# Fitting a minibinder to a hydrophobic patch with a charged rim

A surface that mixes hydrocarbon with charge poses a double problem: a binder has to cover the nonpolar side chains while finding partners for any polar groups it shields from water. The target here, a DUF3617 domain-containing protein from Sphingomonas, presented such a surface, with valine, leucine and threonine on its strands and several arginines nearby.

Target sequence: MKSWMMAAAIVMLPSAALGQWEPTSEVLVLQARGEGPWVVRCQLQDRKGETVTREIVGRGRGWQRLTMLDARGGSCSYQAAPDKPLEITKRGGLYGCPLATKTRKGCEQTIPAGGSGQFEVTRRDLAQ

Starting minibinder, 94 residues: QDDDEPGDYFIFGVKYEDEDDEDLEKIKKYLESVAKKVNSKFKSDDDNPYEQEVDGDRTIFYLSIYNATYDEAEKIAEDIAQKLPSFKISLGKL

Predicted complex (target, then binder):
Amino acid sequence: MKSWMMAAAIVMLPSAALGQWEPTSEVLVLQARGEGPWVVRCQLQDRKGETVTREIVGRGRGWQRLTMLDARGGSCSYQAAPDKPLEITKRGGLYGCPLATKTRKGCEQTIPAGGSGQFEVTRRDLAQ
Amino acid sequence: QDDDEPGDYFIFGVKYEDEDDEDLEKIKKYLESVAKKVNSKFKSDDDNPYEQEVDGDRTIFYLSIYNATYDEAEKIAEDIAQKLPSFKISLGKL
């Protein structure tokens, strides 16, 4: 830990120096939002190659978020509430868009009320 | 992209080799205070804008920032990077 940690020093980074960051390319971020009891459940490989189950559930109207740094890929299933739609988005530029709508603004899909399905999460650098 | 438009951002940090419990407690308290300020300032709909996990030999934190301009999010990331030199800090748009 030597002295480069000078507590009084403030390093000013111009905004433009960080302006080229892609959406967190090495972090898989799935977000979902909807009213009622929806669920998104994923089985993902972590950086060690182990399969990890992650799940987010309806808990109000706000975004719920599923994250994994260095995820290698996996599969997800979803179930919208019986009478409310479910909105799902994917972030992470290292990962392909597995959802129905792929625009310059993002990767997203709205699931009709009661809808269910599956999608694959694939890292572009690992795809064949 | 219009830097003046509010958007949603994600900051994460990675630290390797976790040996000092006191250092971790100070880091946690600092990051929780940042998350509290972020949540208050940007009126987040997410009651848990801060997450922390240990993944093998890595300690990872995640911080979500909603309804902020890029410049605001970047400033927060810069402040965290200065305060926590043992972490590699990254900023991305959600």

At the start, binder F10, F12 and I60 covered a patch formed by target V27, V29 and L69, while binder Y62 lay against target T67. Around them, binder carboxylates paired with target R47, R54 and R65, and binder R58 paired with target D70.

Every structure and effect described here came from comparing computed models, not from measurement. Each variant was made by replacing binder residues in the best design so far.

## F10→E/V14→E

One would expect the F10→E/V14→E variant to bind more weakly than the starting design. In the binder's first strand, F10 had rested on target V27 and V29, while V14 had grazed target L69. The variant could not be placed reliably, plausibly because carboxylates are costly to bury against hydrocarbon. The starting design was retained.

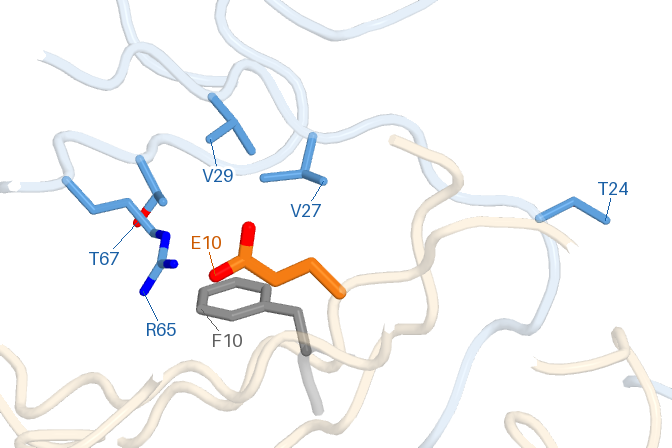
F10→E near target T24, V27, V29, R65 and T67, with the old side chain gray, the new one orange and target residues blue. Each close-up shows one of several predicted models, with close polar atoms joined by dashes; the discussion ignores those that don't recur across predictions.

## E53→Q/S64→A

Swapped into the starting design, E53→Q/S64→A greatly boosted predicted binding. In the binder's second strand, E53 had formed a salt bridge with target R54, whereas Q53 hydrogen-bonded to target T67, including its backbone. An amide can donate hydrogen bonds as well as accept them, which may have suited this spot. In the third strand, binder A64 gave up the serine's hydrogen bond to target R65. Neither replacement was tested alone, and both were carried forward.

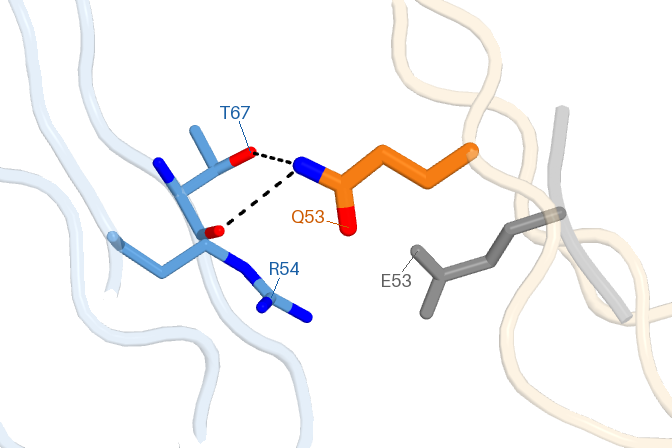
E53→Q with target R54 and T67.

## N48→E/R58→W

When N48→E/R58→W was introduced, the computed verdict for binding was severe impairment. Binder R58, in the third strand, had lain against target R47 despite their like charges, hydrogen-bonded to the backbone of target L69 and paired with target D70. Binder loop residue N48 had made a backbone hydrogen bond with target R65. No dependable arrangement emerged, perhaps because tryptophan could not replace the salt bridge, and the pair was dropped.

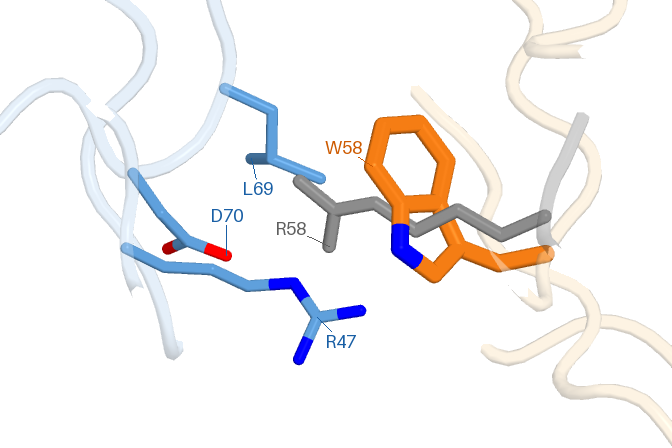
R58→W with target R47, L69 and D70, the variant laid onto the earlier design's pose.

## R58→K/E74→Q

The R58→K/E74→Q variant was expected to bind far more weakly than the best design so far. Lysine preserved the charge of binder R58, but lacked the flat guanidinium group that may have served target L69 and D70 together. Binder E74, in the second helix, had hydrogen-bonded to target W21, so either replacement could have mattered. The variant's position was uncertain, and it was set aside.

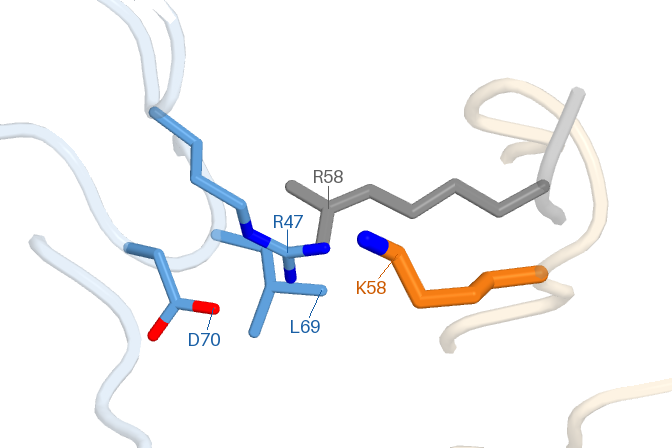
R58→K with target R47, L69 and D70.

## E51→R/L91→M

Placed in the best design so far, E51→R/L91→M sharply impaired modelled binding. Binder E51, in the second strand, had paired with target R65 and hydrogen-bonded to target T67. Binder L91, in the fourth, had touched target W21 and shared a backbone hydrogen bond with target E22. Putting arginine opposite arginine was a likely source of repulsion, although there was no reliable complex to confirm it. The variant was discarded.

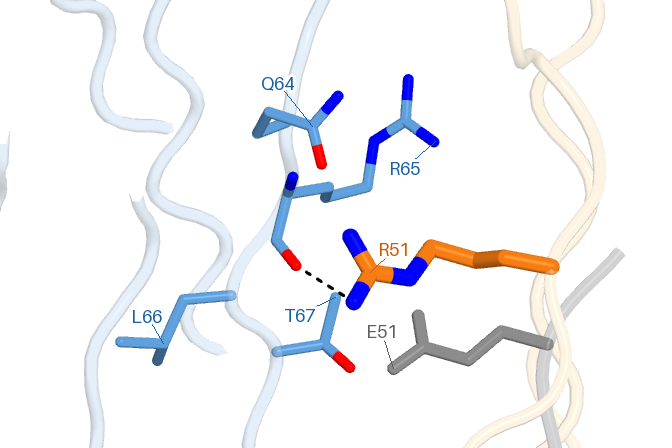
E51→R with target Q64, R65, L66 and T67.

## F12→W/L94→I

With F12→W/L94→I, the predicted verdict was impaired binding. Binder W12 contacted target V27 and L69 just as phenylalanine had, so the larger ring found no new partner. At the binder's C-terminus, I94 kept the leucine's contact with target R91 but lost target V29. A poorer fit at either position could have been responsible, and neither replacement was kept.

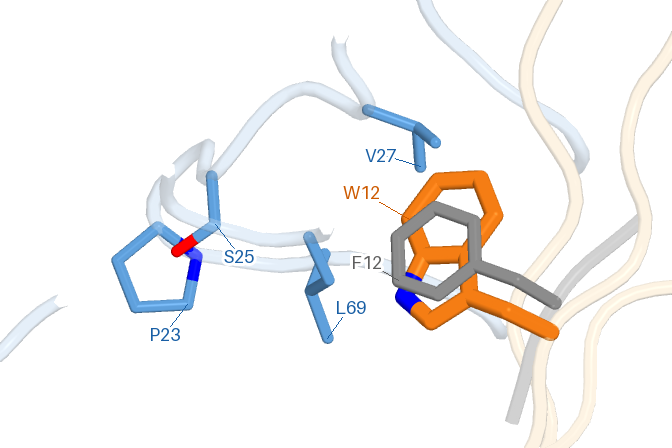
F12→W with target P23, S25, V27 and L69.

## D8→A/F10→Y

One would expect D8→A/F10→Y to loosen binding relative to the best design so far. In the binder's first strand, F10 had covered target V27, V29 and T67, while D8 had only brushed target R91. The binder adopted a different pose, in which neither new residue held a steady contact. The added hydroxyl may have been unwelcome on a largely nonpolar patch. The pair was not retained.

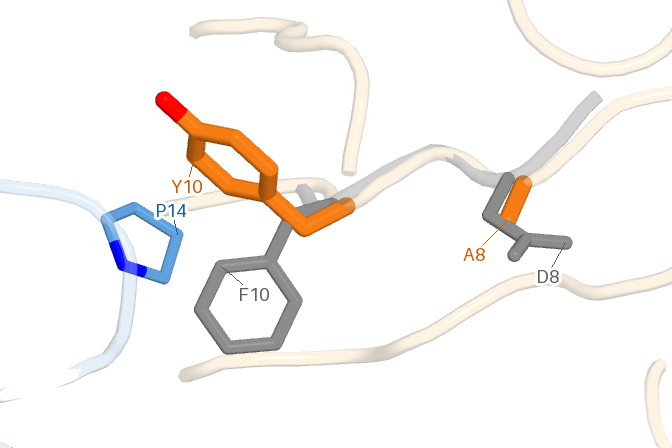
D8→A/F10→Y with target P14, the old binder laid onto the new pose.

## Y16→F/R58→K

Swapped into the best design so far, Y16→F/R58→K greatly weakened predicted binding. Binder Y16, in the first strand, had made no lasting target contact, whereas R58 had engaged target R47, L69 and D70. The variant found no convincing placement and was dropped. Lysine at binder position 58 had now fared badly with two different companions, suggesting that positive charge alone was insufficient there.

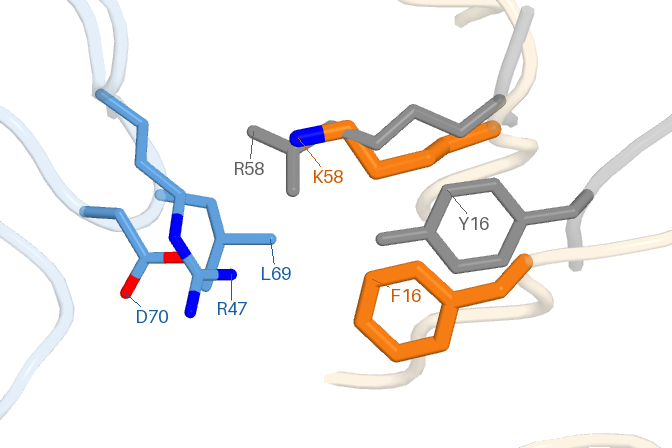
Y16→F/R58→K with target R47, L69 and D70.

## E72→D/E78→D

Once E72→D/E78→D was introduced, the computed verdict was a large loss of binding. Both replacements shortened acids in the binder's second helix, where position 72 stayed clear of the target and position 78 still skimmed target W21. These local contacts did not explain the result. The binder nevertheless shifted: its F10 left target V29, and its Y62 lost a hydrogen bond to the backbone of target L69, although new packing appeared elsewhere. Both glutamates stayed.

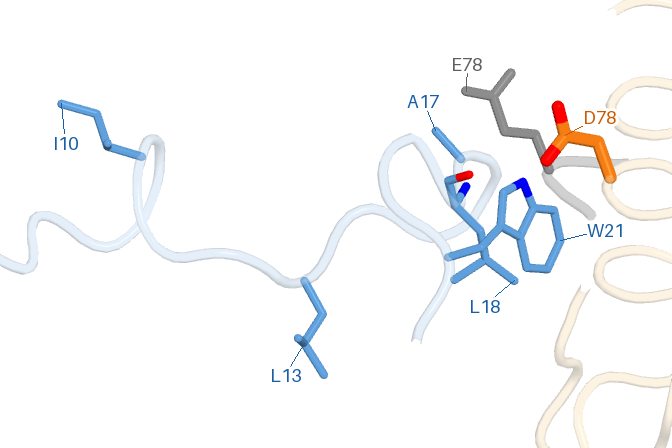
E78→D with target I10, L13, A17, L18 and W21.

## Y62→F/E78→D

Compared with the best design so far, the Y62→F/E78→D variant was expected to bind much more weakly. Binder Y62, in the third strand, had rested on target V27 and T67 and hydrogen-bonded to the backbone of target L69. Phenylalanine lacked that bond and, in a shifted pose, lay against target V29, R65 and T67, while binder D78 settled on target W21. The hydroxyl may have held the binder in register, though it was not tested alone. The variant was set aside.

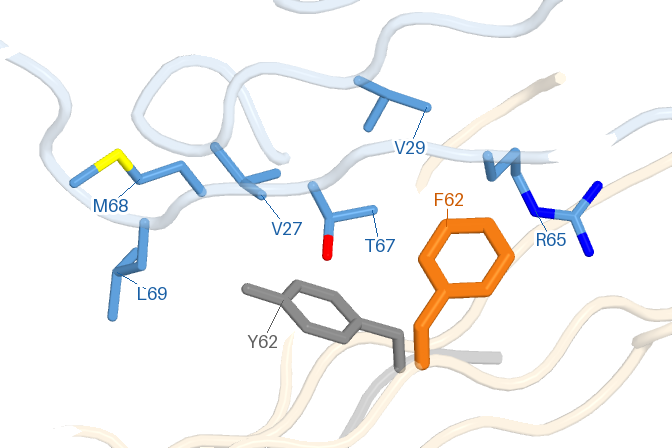
Y62→F with target V27, V29, R65, T67, M68 and L69.

## D45→N/L94→V

Built into the best design so far, D45→N/L94→V severely impaired modelled binding. Binder loop residue D45 had formed a salt bridge with target R33 and a backbone hydrogen bond with target W63, while binder L94 had reached target V29 and R91. Lost charge or shorter reach could have contributed, but the complex was too uncertain to tell. Neither replacement was kept.

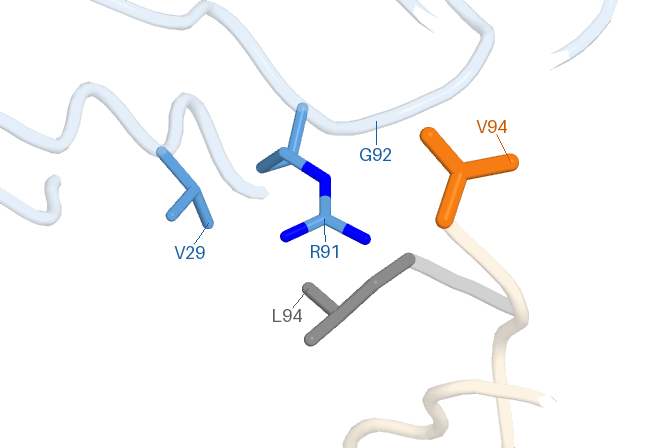
L94→V with target V29, R91 and G92, the variant laid onto the earlier design's pose.

## Y50→M/L91→M

With Y50→M/L91→M, the predicted verdict was improved binding. Binder position 50, in the second strand, only grazed target R65 before and after. Binder M91 stayed against target W21 but lost the backbone hydrogen bond with target E22, so the contacts offered no clear explanation. Both replacements were carried forward. Since L91→M was tolerated here, E51→R became the likelier cause of the earlier loss with E51→R/L91→M.

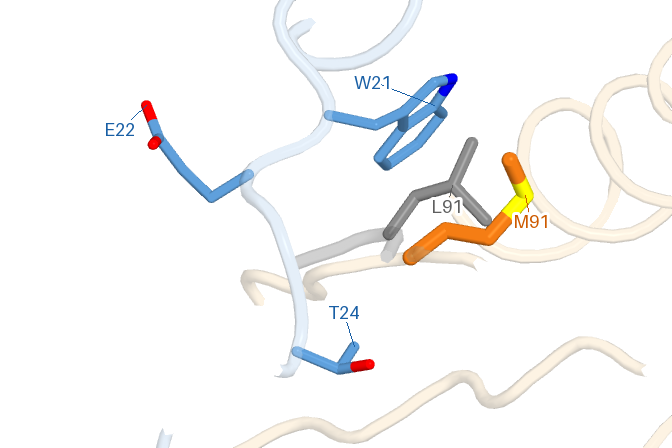
L91→M with target W21, E22 and T24.

## P49→N/Y62→F

One would expect the P49→N/Y62→F variant to bind far less tightly than the best design so far. In a binder loop, N49 lost the backbone hydrogen bond that proline had made with target R65. Binder F62 again lacked the bond to the backbone of target L69 and moved toward target V29 and R65. The repeated shift supported a positioning role for the tyrosine hydroxyl, and the variant was dropped.

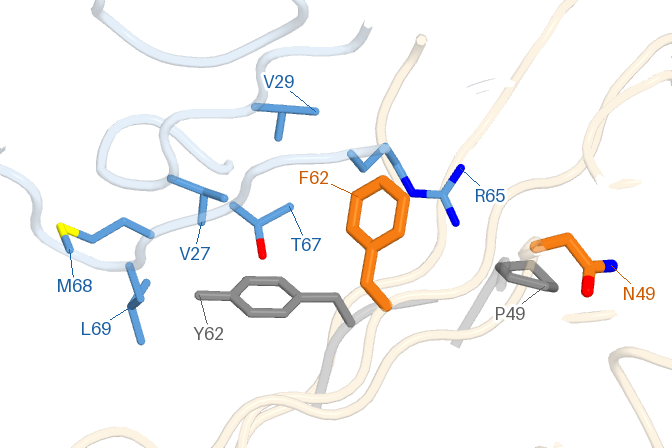
P49→N/Y62→F with target V27, V29, R65, T67, M68 and L69.

## Y62→H/A77→Y

Swapped into the best design so far, Y62→H/A77→Y sharply reduced predicted binding. Histidine may have been too short to reproduce the bond from binder Y62 to target L69. In the binder's second helix, A77 had sat against target W21, where a bulky ring might have caused crowding. Without a trustworthy pose these ideas remained open, and neither replacement was retained.

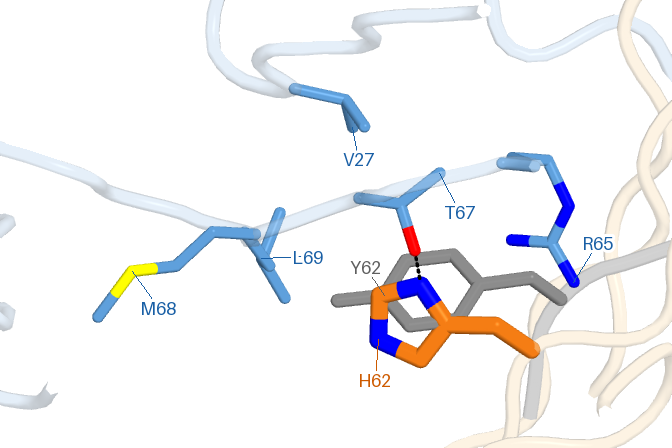
Y62→H with target V27, R65, T67, M68 and L69.

## P49→N/K93→E

When P49→N/K93→E was introduced, the computed verdict for binding was improvement. Binder N49 again gave up the backbone bond with target R65. In the binder's fourth strand, K93 had brushed target T24, whereas E93 brushed target R91, whose charge may have favored an acid. The pose shifted, bringing binder A64 against target R65 and binder Y66 against target W63, while binder D45 released target R33 and W63. The gain could not be assigned to either replacement, and both were carried forward.

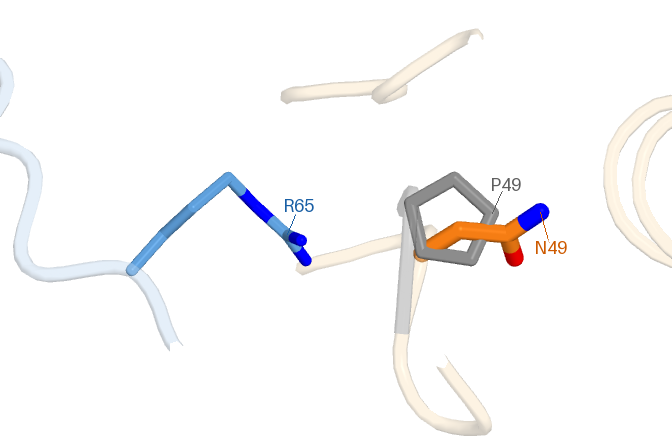
P49→N with target R65.

## D57→R/G92→N

The D57→R/G92→N variant was expected to bind much more weakly than the best design so far. Binder loop residue D57 had paired with target R47, and binder G92, in the fourth strand, had skimmed target T24. Neither new residue held a contact. As the binder shifted, its F10 and F12 left target T24 and its D55 lost a backbone hydrogen bond with target R47. Charge reversal was a plausible cause, and the pair was discarded.

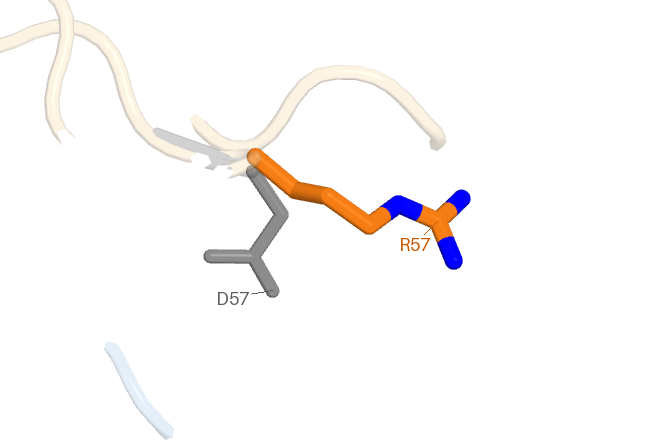
D57→R, the old binder laid onto the new pose, with no target residue close enough to draw.

## D55→K/S90→E

Placed in the best design so far, D55→K/S90→E greatly impaired modelled binding. Binder D55, in the second strand, had paired with target R47 despite lying near target D46, so lysine may have sacrificed more attraction than it gained. Binder S90, in the fourth strand, had fitted against target W21 and E22 and bonded to the latter's backbone, a setting probably ill suited to a larger, acidic residue. The variant had no reliable placement and was dropped.

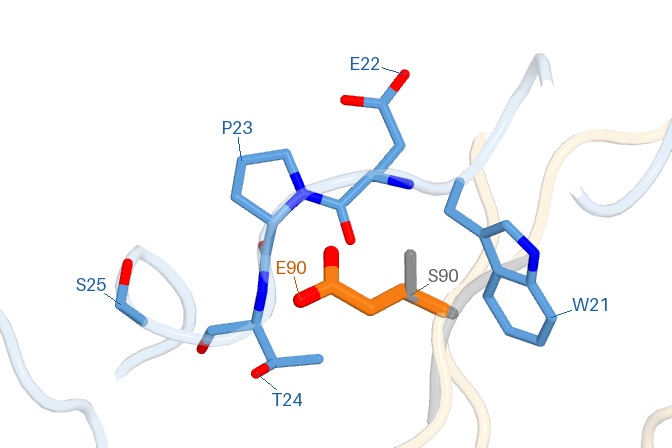
S90→E with target W21, E22, P23, T24 and S25, the variant laid onto the earlier design's pose.

## Y62→T/I89→W

With Y62→T/I89→W, the predicted verdict was severely weakened binding. Binder T62 kept none of the tyrosine's contacts with target V27, T67 and L69, presumably for lack of reach. In the binder's fourth strand, W89 only grazed target W21, against which isoleucine had packed. Binder F10 also traded target T24 for R65 and T67, and binder Q53 lost its bond to the backbone of target T67. Neither replacement was kept.

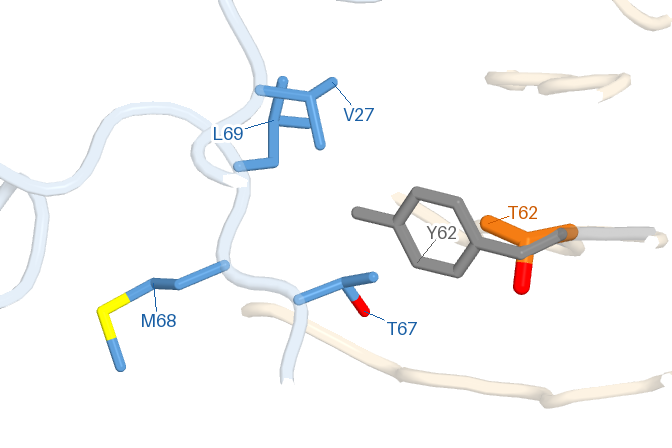
Y62→T with target V27, T67, M68 and L69.

## The best design overall

The best design combined E53→Q/S64→A, Y50→M/L91→M and P49→N/K93→E. It was predicted to bind far better than the start, and its interface was modelled with confidence.

Final sequence: QDDDEPGDYFIFGVKYEDEDDEDLEKIKKYLESVAKKVNSKFKSDDDNNMEQQVDGDRTIFYLAIYNATYDEAEKIAEDIAQKLPSFKISMGEL

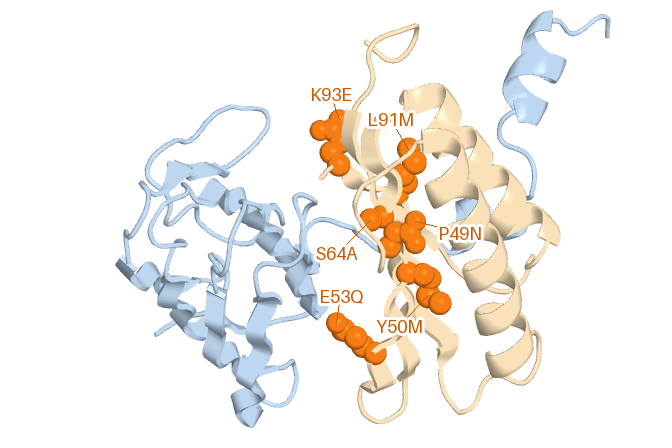
The whole final complex, with the target pale blue, the binder pale orange and side chains that differ from the start as orange spheres.

## What this target wanted from a binder

At the center, the predictions favored nonpolar cover for target V27, V29 and L69, supplied by binder F10, F12 and I60. Beside these, they favored side chains able to hydrogen-bond to the target backbone: binder Q53 to target T67, and binder Y62 to target L69. Every variant lacking that tyrosine fared much worse.

At the rim, they favored complementary charge, with binder D55 and D57 facing target R47, binder D46 facing target R65 and binder R58 facing target D70. They also favored keeping glutamate at binder position 51, near target T67, and leucine at position 94. Binder I89 and the small, polar S90 fitted against target W21.

Because replacements came in pairs, the lessons for single positions remained inferences. The predictions argued against adding charge or a hydroxyl at binder position 10, placing positive residues at 51, 55 or 57, and assuming that lysine could stand in for binder R58 or phenylalanine for binder Y62.